# Substitutions in a minibinder against a Pseudoalteromonas antirestriction protein

The target was an antirestriction protein from Pseudoalteromonas, or possibly one domain of it.

Target sequence: MISSELALVLNEEVEDVTARYISKDHLDTLRHLVDKWMRRLASSWTQWEFYSFNGGFFIAPTTQEYFDISISGNFFSQRVCRQTTGVIVCLYALVELMYQTQSERLLDLYESIIEFSKRTTIADTVRYAID

Starting 90-residue minibinder: SNMTVPELRKALAEAKAELPLTEVANKKTQADYAAAGAELEKTGDPAAAQRLKDLFVRGRKLGVKINRLIMAQIFIRIEIARKTGVPPNQ

Predicted structure:
């Protein structure tokens, strides 16, 4: 696990945990957008599990421990663990959702995930991927 | 923000206009990078290897600019909504 701050969110707890940060409608859209970005960035189909931290959540793929992430637009190409993959894919999906909605709540979640990543060993990797 | 709403609208329009120009430049850089890669693989020419390095640097700069233009539009639209009291479009 990339941080001791992370807690796996049990399936029955997902609605309660996520409702603090995102509306149900936006979460439904986010689920579709992360699938799209996962295919684009990792050429993979996956299922997702939720992780919470102090101030937010993200989702991570479950099908592999490591993924090769390729982002042609900014020339990023690295092999990263599934939790790092989840952070990167969620950030790209959230940018698209924010662009569509201009939601301040979504911006707050986006910034919380960024700040979380800075407290971890993946900080430089995430910054390079989304910069 | 200490920017006025007219200043914010001008900045938004500039970001909206600059984004597609930057995307076109980035698409060309991606294509040129692929072509230089193919030439290097076919010929082993050190000039193609140098072009790959230069195009990588250019592509990173353009990609970063694209991402920053997208985020700038998001921030500007939220700030306009705050100052005008009108919810964002959508």
């Amino acid at each position: 696990m990339i941080s001791s701050e992370l807690a796996l969110v049990l399936n029955e707890e997902v609605e309660d945990v996520t409702a603090r940060y995102i509306s149900k409608d936006h979460l439904d859209t986010l689920r579709h957008l992360v699938d799209k970005w996962m295919r684009r960035l990792a050429s993979s189909w996956t299922q997702w599990e939720f992780y919470s931290f102090n101030g937010g959540f993200f989702i991570a793929p479950t099908t592999q421990e490591y993924f090769d992430i390729s982002i042609s637009g900014n020339f990023f190409s690295q092999r990263v663990c599934r939790q790092t993959t989840g952070v990167i894919v969620c950030l790209y999906a959230l940018v698209e959702l924010m662009y569509q909605t201009q939601s301040e709540r979504l911006l707050d979640l986006y910034e919380s995930i960024i700040e979380f990543s800075k407290r971890t060993t993946i900080a430089d990797t995430v910054r390079y991927a989304i910069d | 923000s200490n920017m006025t709403v007219p200043e914010l609208r001008k900045a938004l329009a500039e970001a909206k206009a600059e984004l597609p120009l930057t995307e076109v430049a980035n698409k060309k850089t991606q294509a040129d990078y692929a072509a230089a890669g193919a030439e290097l693989e076919k010929t082993g020419d050190p000039a193609a290897a140098q072009r790959l390095k230069d195009l990588f640097v250019r592509g990173r700069k353009l990609g970063v600019k694209i991402n920053r233009l997208i985020m700038a539009q998001i921030f500007i639209r939220i700030e306009i909504a705050r100052k005008t009291g009108v919810p964002p479009n959508q």

The site had two parts. One comprised target residues S72 to F76, together with Y128, I130 and D131 at the target's C-terminus. The other was a largely helical surface including target V95, M98, Y99, L107 and Y110, bordered by polar and acidic residues.

All structures and binding outcomes were computed, and none was measured. Each mutant was made from the best design so far, called the working design, and compared with it. Residues below belong to the binder unless marked as the target's.

## I78->R and Q90->W

Consider I78->R with Q90->W, which was predicted to worsen binding greatly. I78, in helix 2, had rested against target Q102 and L107, while the terminal Q90 only grazed target Q102. The mutant could not be placed reliably. A charge beside the target leucine may have been unfavorable, although neither substitution was tested alone.

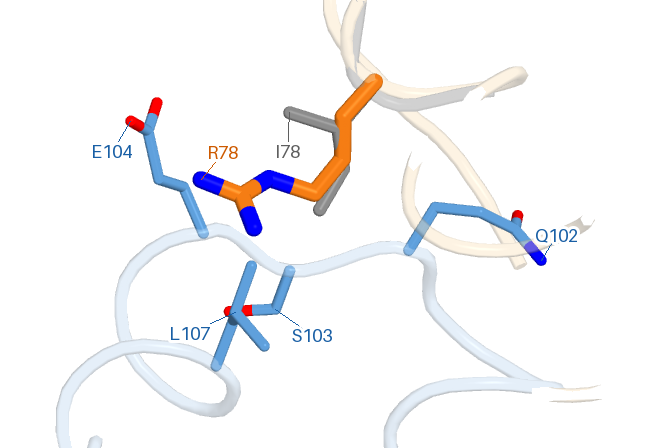
I78->R overlaid on the earlier pose, with the old side chain gray, the new one orange, and target Q102, S103, E104 and L107 blue. Dashes in these pictures mark polar contacts in a single prediction; a bond that most other predictions lack is treated as absent in the text.

## F56->Y, R68->M, I78->L and Q90->E

These substitutions produced much weaker predicted binding. F56 had lain against target F75, and R68 had formed a salt bridge with target D131, which methionine cannot do. The I78 side chain also changed shape, but no dependable complex emerged to show which change mattered.

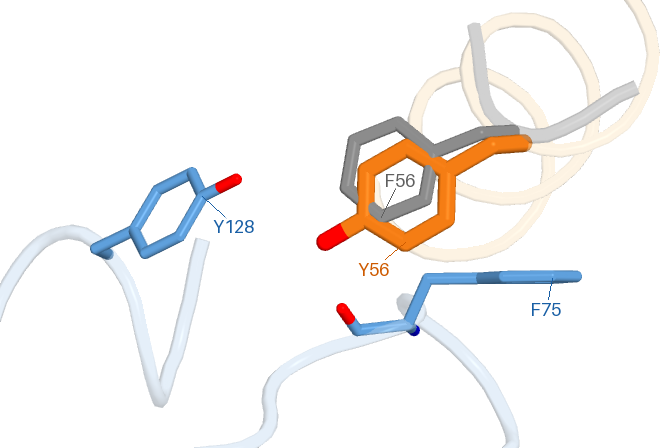
F56->Y overlaid on the earlier pose, with target F75 and Y128.

## Q30->T

The binder bearing Q30->T fell far short of the working design in predicted binding. Q30, in helix 1, had contacted target S72 and F75, and the mutant's position on the target was uncertain. Threonine, shorter and branched near the backbone, may have failed to reach these residues or strained the helix.

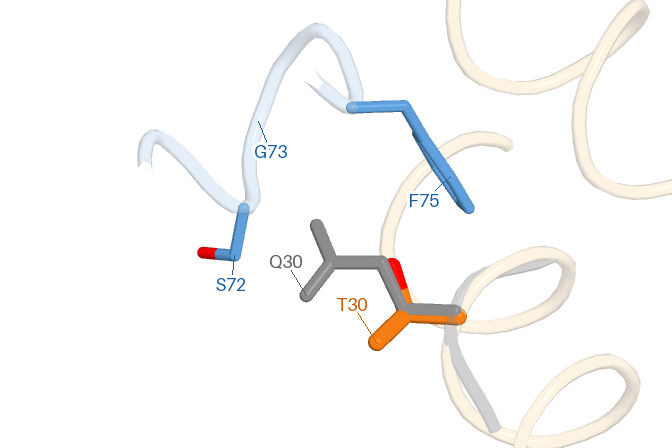
Q30->T overlaid on the earlier pose, with target S72, G73 and F75.

## P88->N

Following P88->N, the modelled complex was more stable, and this mutant became the working design. Proline in the C-terminal loop had leaned on target Q102, whereas asparagine only brushed target T101 and Q102. These contacts did not explain the gain, though a freer backbone may have helped.

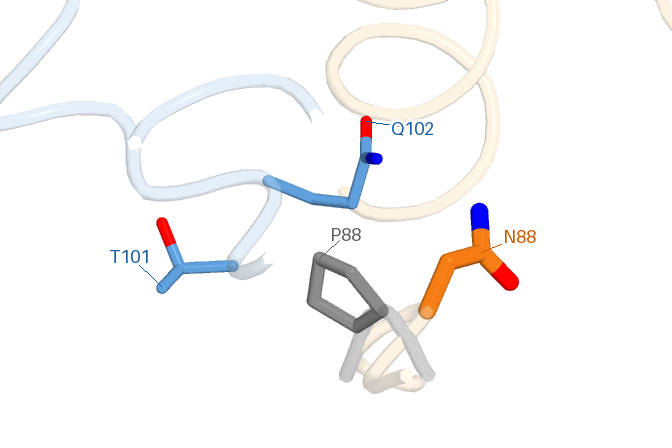
P88->N with target T101 and Q102.

## L19->R, Y33->F, F75->I and R77->L

Together, these substitutions appeared to impair predicted binding severely. L19 had made no lasting contact, but Y33 had met target F75, the binder's own F75 had met target L107, and R77 had met target Q102. With both parts of the interface altered and no trustworthy placement, the cause remained unresolved.

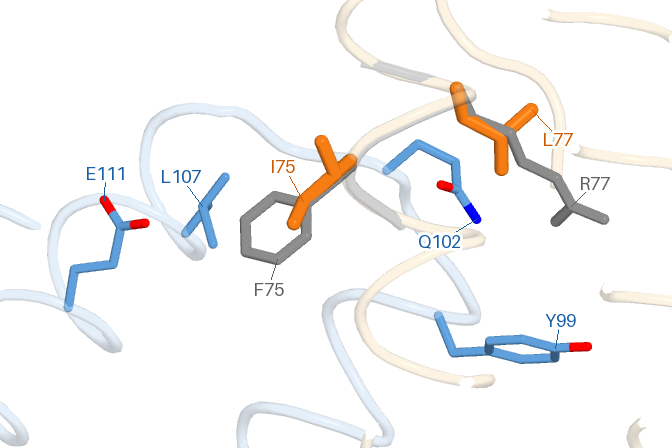
F75->I and R77->L overlaid on the earlier pose, with target Y99, Q102, L107 and E111.

## V64->A, N67->H, I70->V and R77->N

This helix 2 mutant seemed, in the prediction, to bind more strongly than the working design, and all four substitutions were carried forward. V70 settled against target Y99, which I70 by then only grazed. A64 retained contact with target D131, and N77 with target Q102.

H67 lost the hydrogen bonds that N67 had made to the backbone of target I130 and D131. R60 left target F75 and replaced R68 as the salt-bridge partner of target D131. Smaller side chains may have let the helix seat better, but no single substitution could be credited.

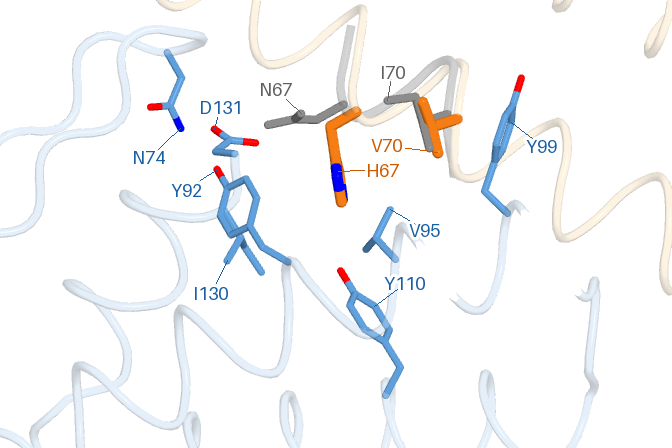
N67->H and I70->V with nearby target residues, including V95, Y99, Y110, I130 and D131.

## F56->W and F75->L

The pair F56->W and F75->L tended to leave predicted binding alone, and was not kept. W56 still lay against target F75, and L75 against target L107, suggesting that both hydrophobic contacts tolerated some change in size.

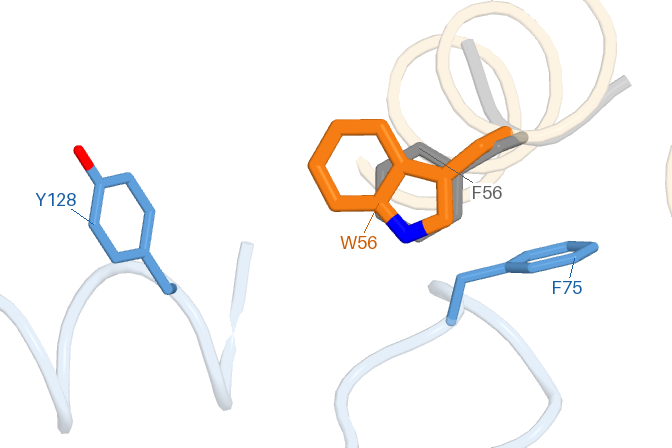
F56->W with target F75 and Y128.

## F56->W, R60->L, A64->R and H67->V

What this combination produced was far weaker computed binding, with no reliable arrangement of the complex. R60 had hydrogen-bonded to the backbone of target N74 and Y128 and paired with target D131, none of which a leucine side chain can do. That loss was a plausible cause, as was crowding by R64. W56 had been tolerated in the preceding mutant.

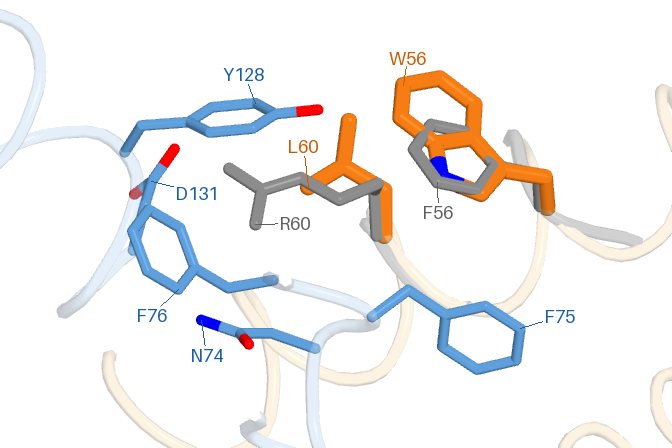
R60->L and F56->W overlaid on the earlier pose, with target N74, F75, F76, Y128 and D131.

## Q73->E and F75->R

The binder bearing Q73->E and F75->R outperformed the working design in predicted binding and replaced it. E73 preserved glutamine's hydrogen bond and packing with target Y99. R75 exchanged a hydrophobic contact with target L107 for a salt bridge with target E111, and R60 gained packing against target N74. The new charge pair was a likely contributor, although it was not tested separately.

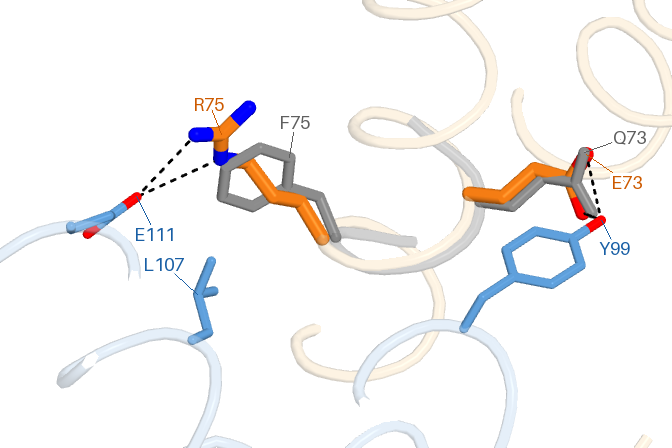
Q73->E and F75->R with target Y99, L107 and E111.

## L55->F, F56->I, E73->R and I74->L

Following these substitutions, the predicted complex was much less stable. R73 lost the hydrogen bond to target Y99 and scarcely reached it, while F55, I56 and L74 kept their predecessors' partners. Elsewhere, Q30 left target S72, and one R60 hydrogen bond moved from the backbone of target Y128 to that of target F75. Losing hold of the target tyrosines may have contributed.

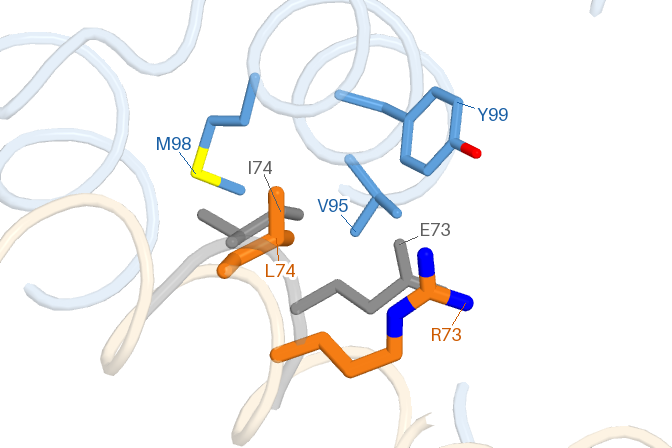
I74->L and E73->R with target V95, M98 and Y99.

## H67->N

H67->N appeared to have little effect on predicted binding, and histidine stayed. In the current working design, H67 hydrogen-bonded to the backbone of target I130, whereas the restored asparagine only skimmed target Y110, I130 and D131. That bond therefore seemed dispensable.

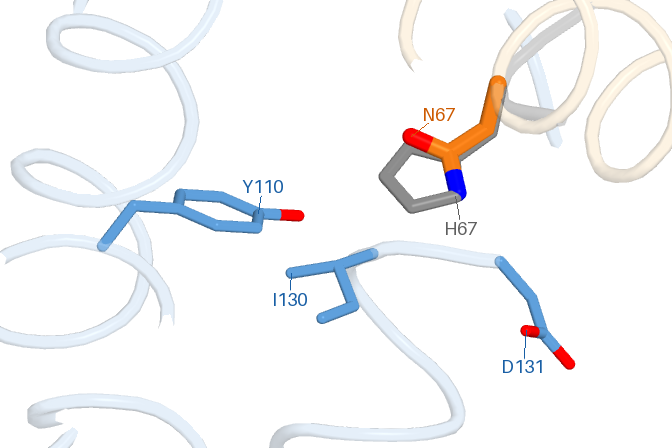
H67->N with target Y110, I130 and D131.

## Q30->K and M71->L

The mutant with Q30->K and M71->L was predicted to bind less strongly than the working design. K30 kept contact with target S72 and added target F75. M71 had spanned target M98 and Y110, but L71 held only the latter. Branched leucine may have lacked methionine's reach, although a cost from the lysine could not be excluded.

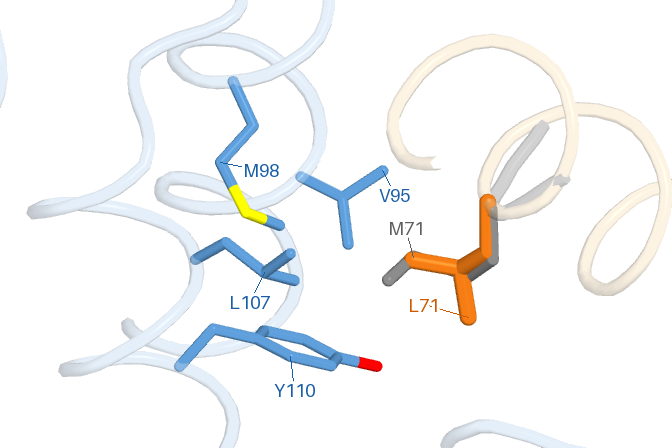
M71->L with target V95, M98, L107 and Y110.

## N89->S

Consider N89->S, which left computed binding about the same and was not adopted. N89, in the C-terminal loop, had only a glancing contact with target Q102, and serine had no persistent partner, so there was apparently little to lose.

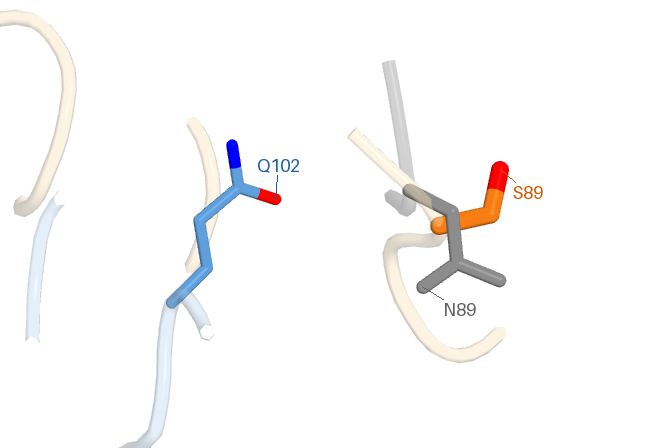
N89->S with target Q102.

## N89->H

N89->H produced essentially unaltered predicted binding, and N89 stayed. In place of the faint contact with target Q102, H89 rested against target T101 and formed a hydrogen bond between the two backbones. These added loop contacts brought no evident benefit.

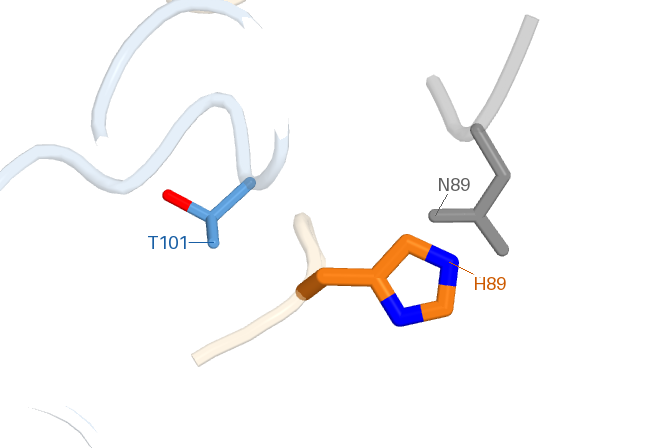
N89->H with target T101, the old binder overlaid on the new pose.

## L55->M

The binder bearing L55->M performed like the working design in the prediction and was set aside. Both side chains, in helix 2, made only marginal contact with target F75, consistent with a peripheral position.

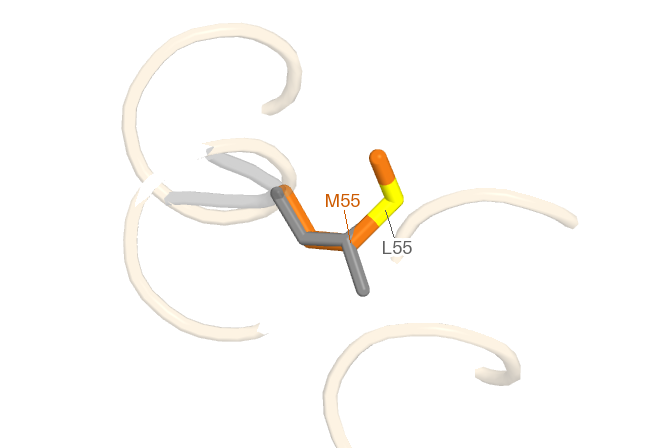
L55->M, with no target residue near enough to be drawn.

## L55->F, A64->E, E73->K and I78->Q

After these substitutions, the complex was predicted to be far less stable, and its geometry was uncertain. A64 had adjoined target D131, where glutamate could be repelled. E73 had hydrogen-bonded to target Y99, and I78 had fitted against target Q102, E104 and L107. Reversing the charge at 73 or making 78 polar could also have been costly.

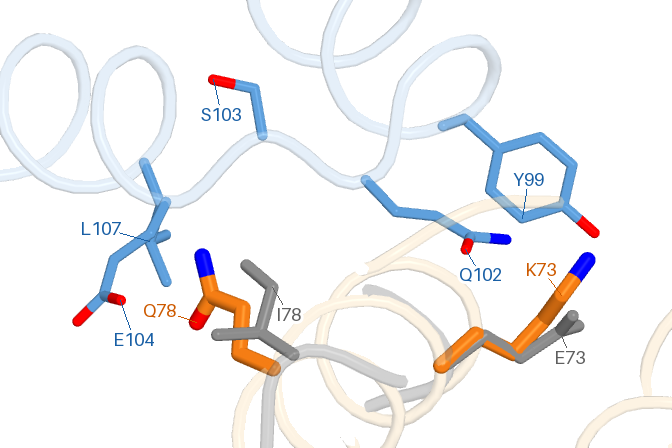
I78->Q and E73->K overlaid on the earlier pose, with target Y99, Q102, S103, E104 and L107.

## R60->F and I78->V

R60->F with I78->V appeared to impair modelled binding greatly. F60 lost arginine's hydrogen bonds to the backbone of target N74 and Y128, and the shorter V78 kept target E104 and L107 but lost target Q102. N26 also lost its hydrogen bond to target G73, while Q30 and A64 parted from target S72 and D131, respectively. This pattern suggested that R60 had helped anchor that end of the interface.

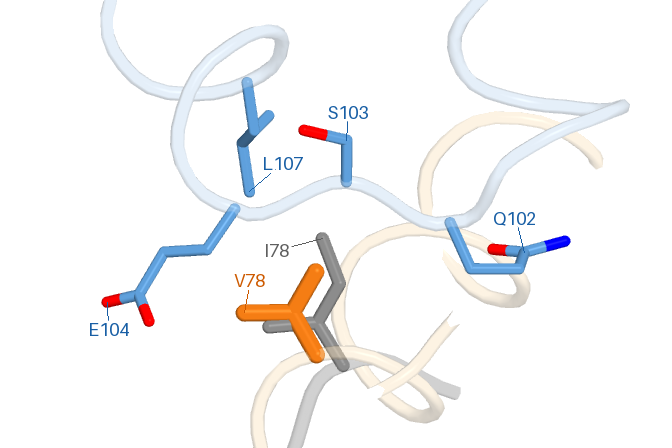
I78->V with target Q102, S103, E104 and L107.

## The final design and what the target favored

The best design carried V64->A, N67->H, I70->V, Q73->E, F75->R, R77->N and P88->N. It was predicted to bind far better than the start, with a confidently modelled interface.

Final sequence: SNMTVPELRKALAEAKAELPLTEVANKKTQADYAAAGAELEKTGDPAAAQRLKDLFVRGRKLGAKIHRLVMAEIRINIEIARKTGVPNNQ

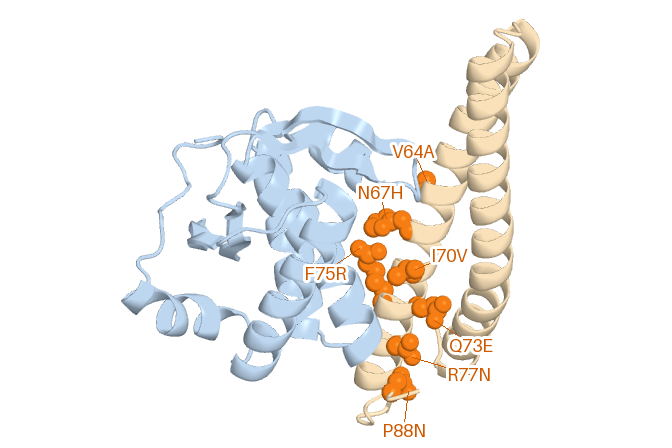
The final complex, with the target pale blue, the binder pale orange, and side chains differing from the start as orange spheres.

Around target F75, the predictions favored aromatic side chains at binder positions 33 and 56, glutamine at 30, and hydrogen bonds to the target backbone from N26 and R60. Along the target's helical surface, they favored a hydrophobic strip of V70, M71, I74 and I78, with a hydrogen-bond partner for target Y99 at 73. Arginines at 75 and 82 complemented target E111 and E104, and asparagine was preferred to proline at 88. Positions 55, 67 and 89 tolerated the single substitutions tried.

The predictions argued against threonine at 30. They also disfavored replacing R60 or I78, placing a positive charge at 73, and using leucine at 71, although those warnings rested only on combined substitutions.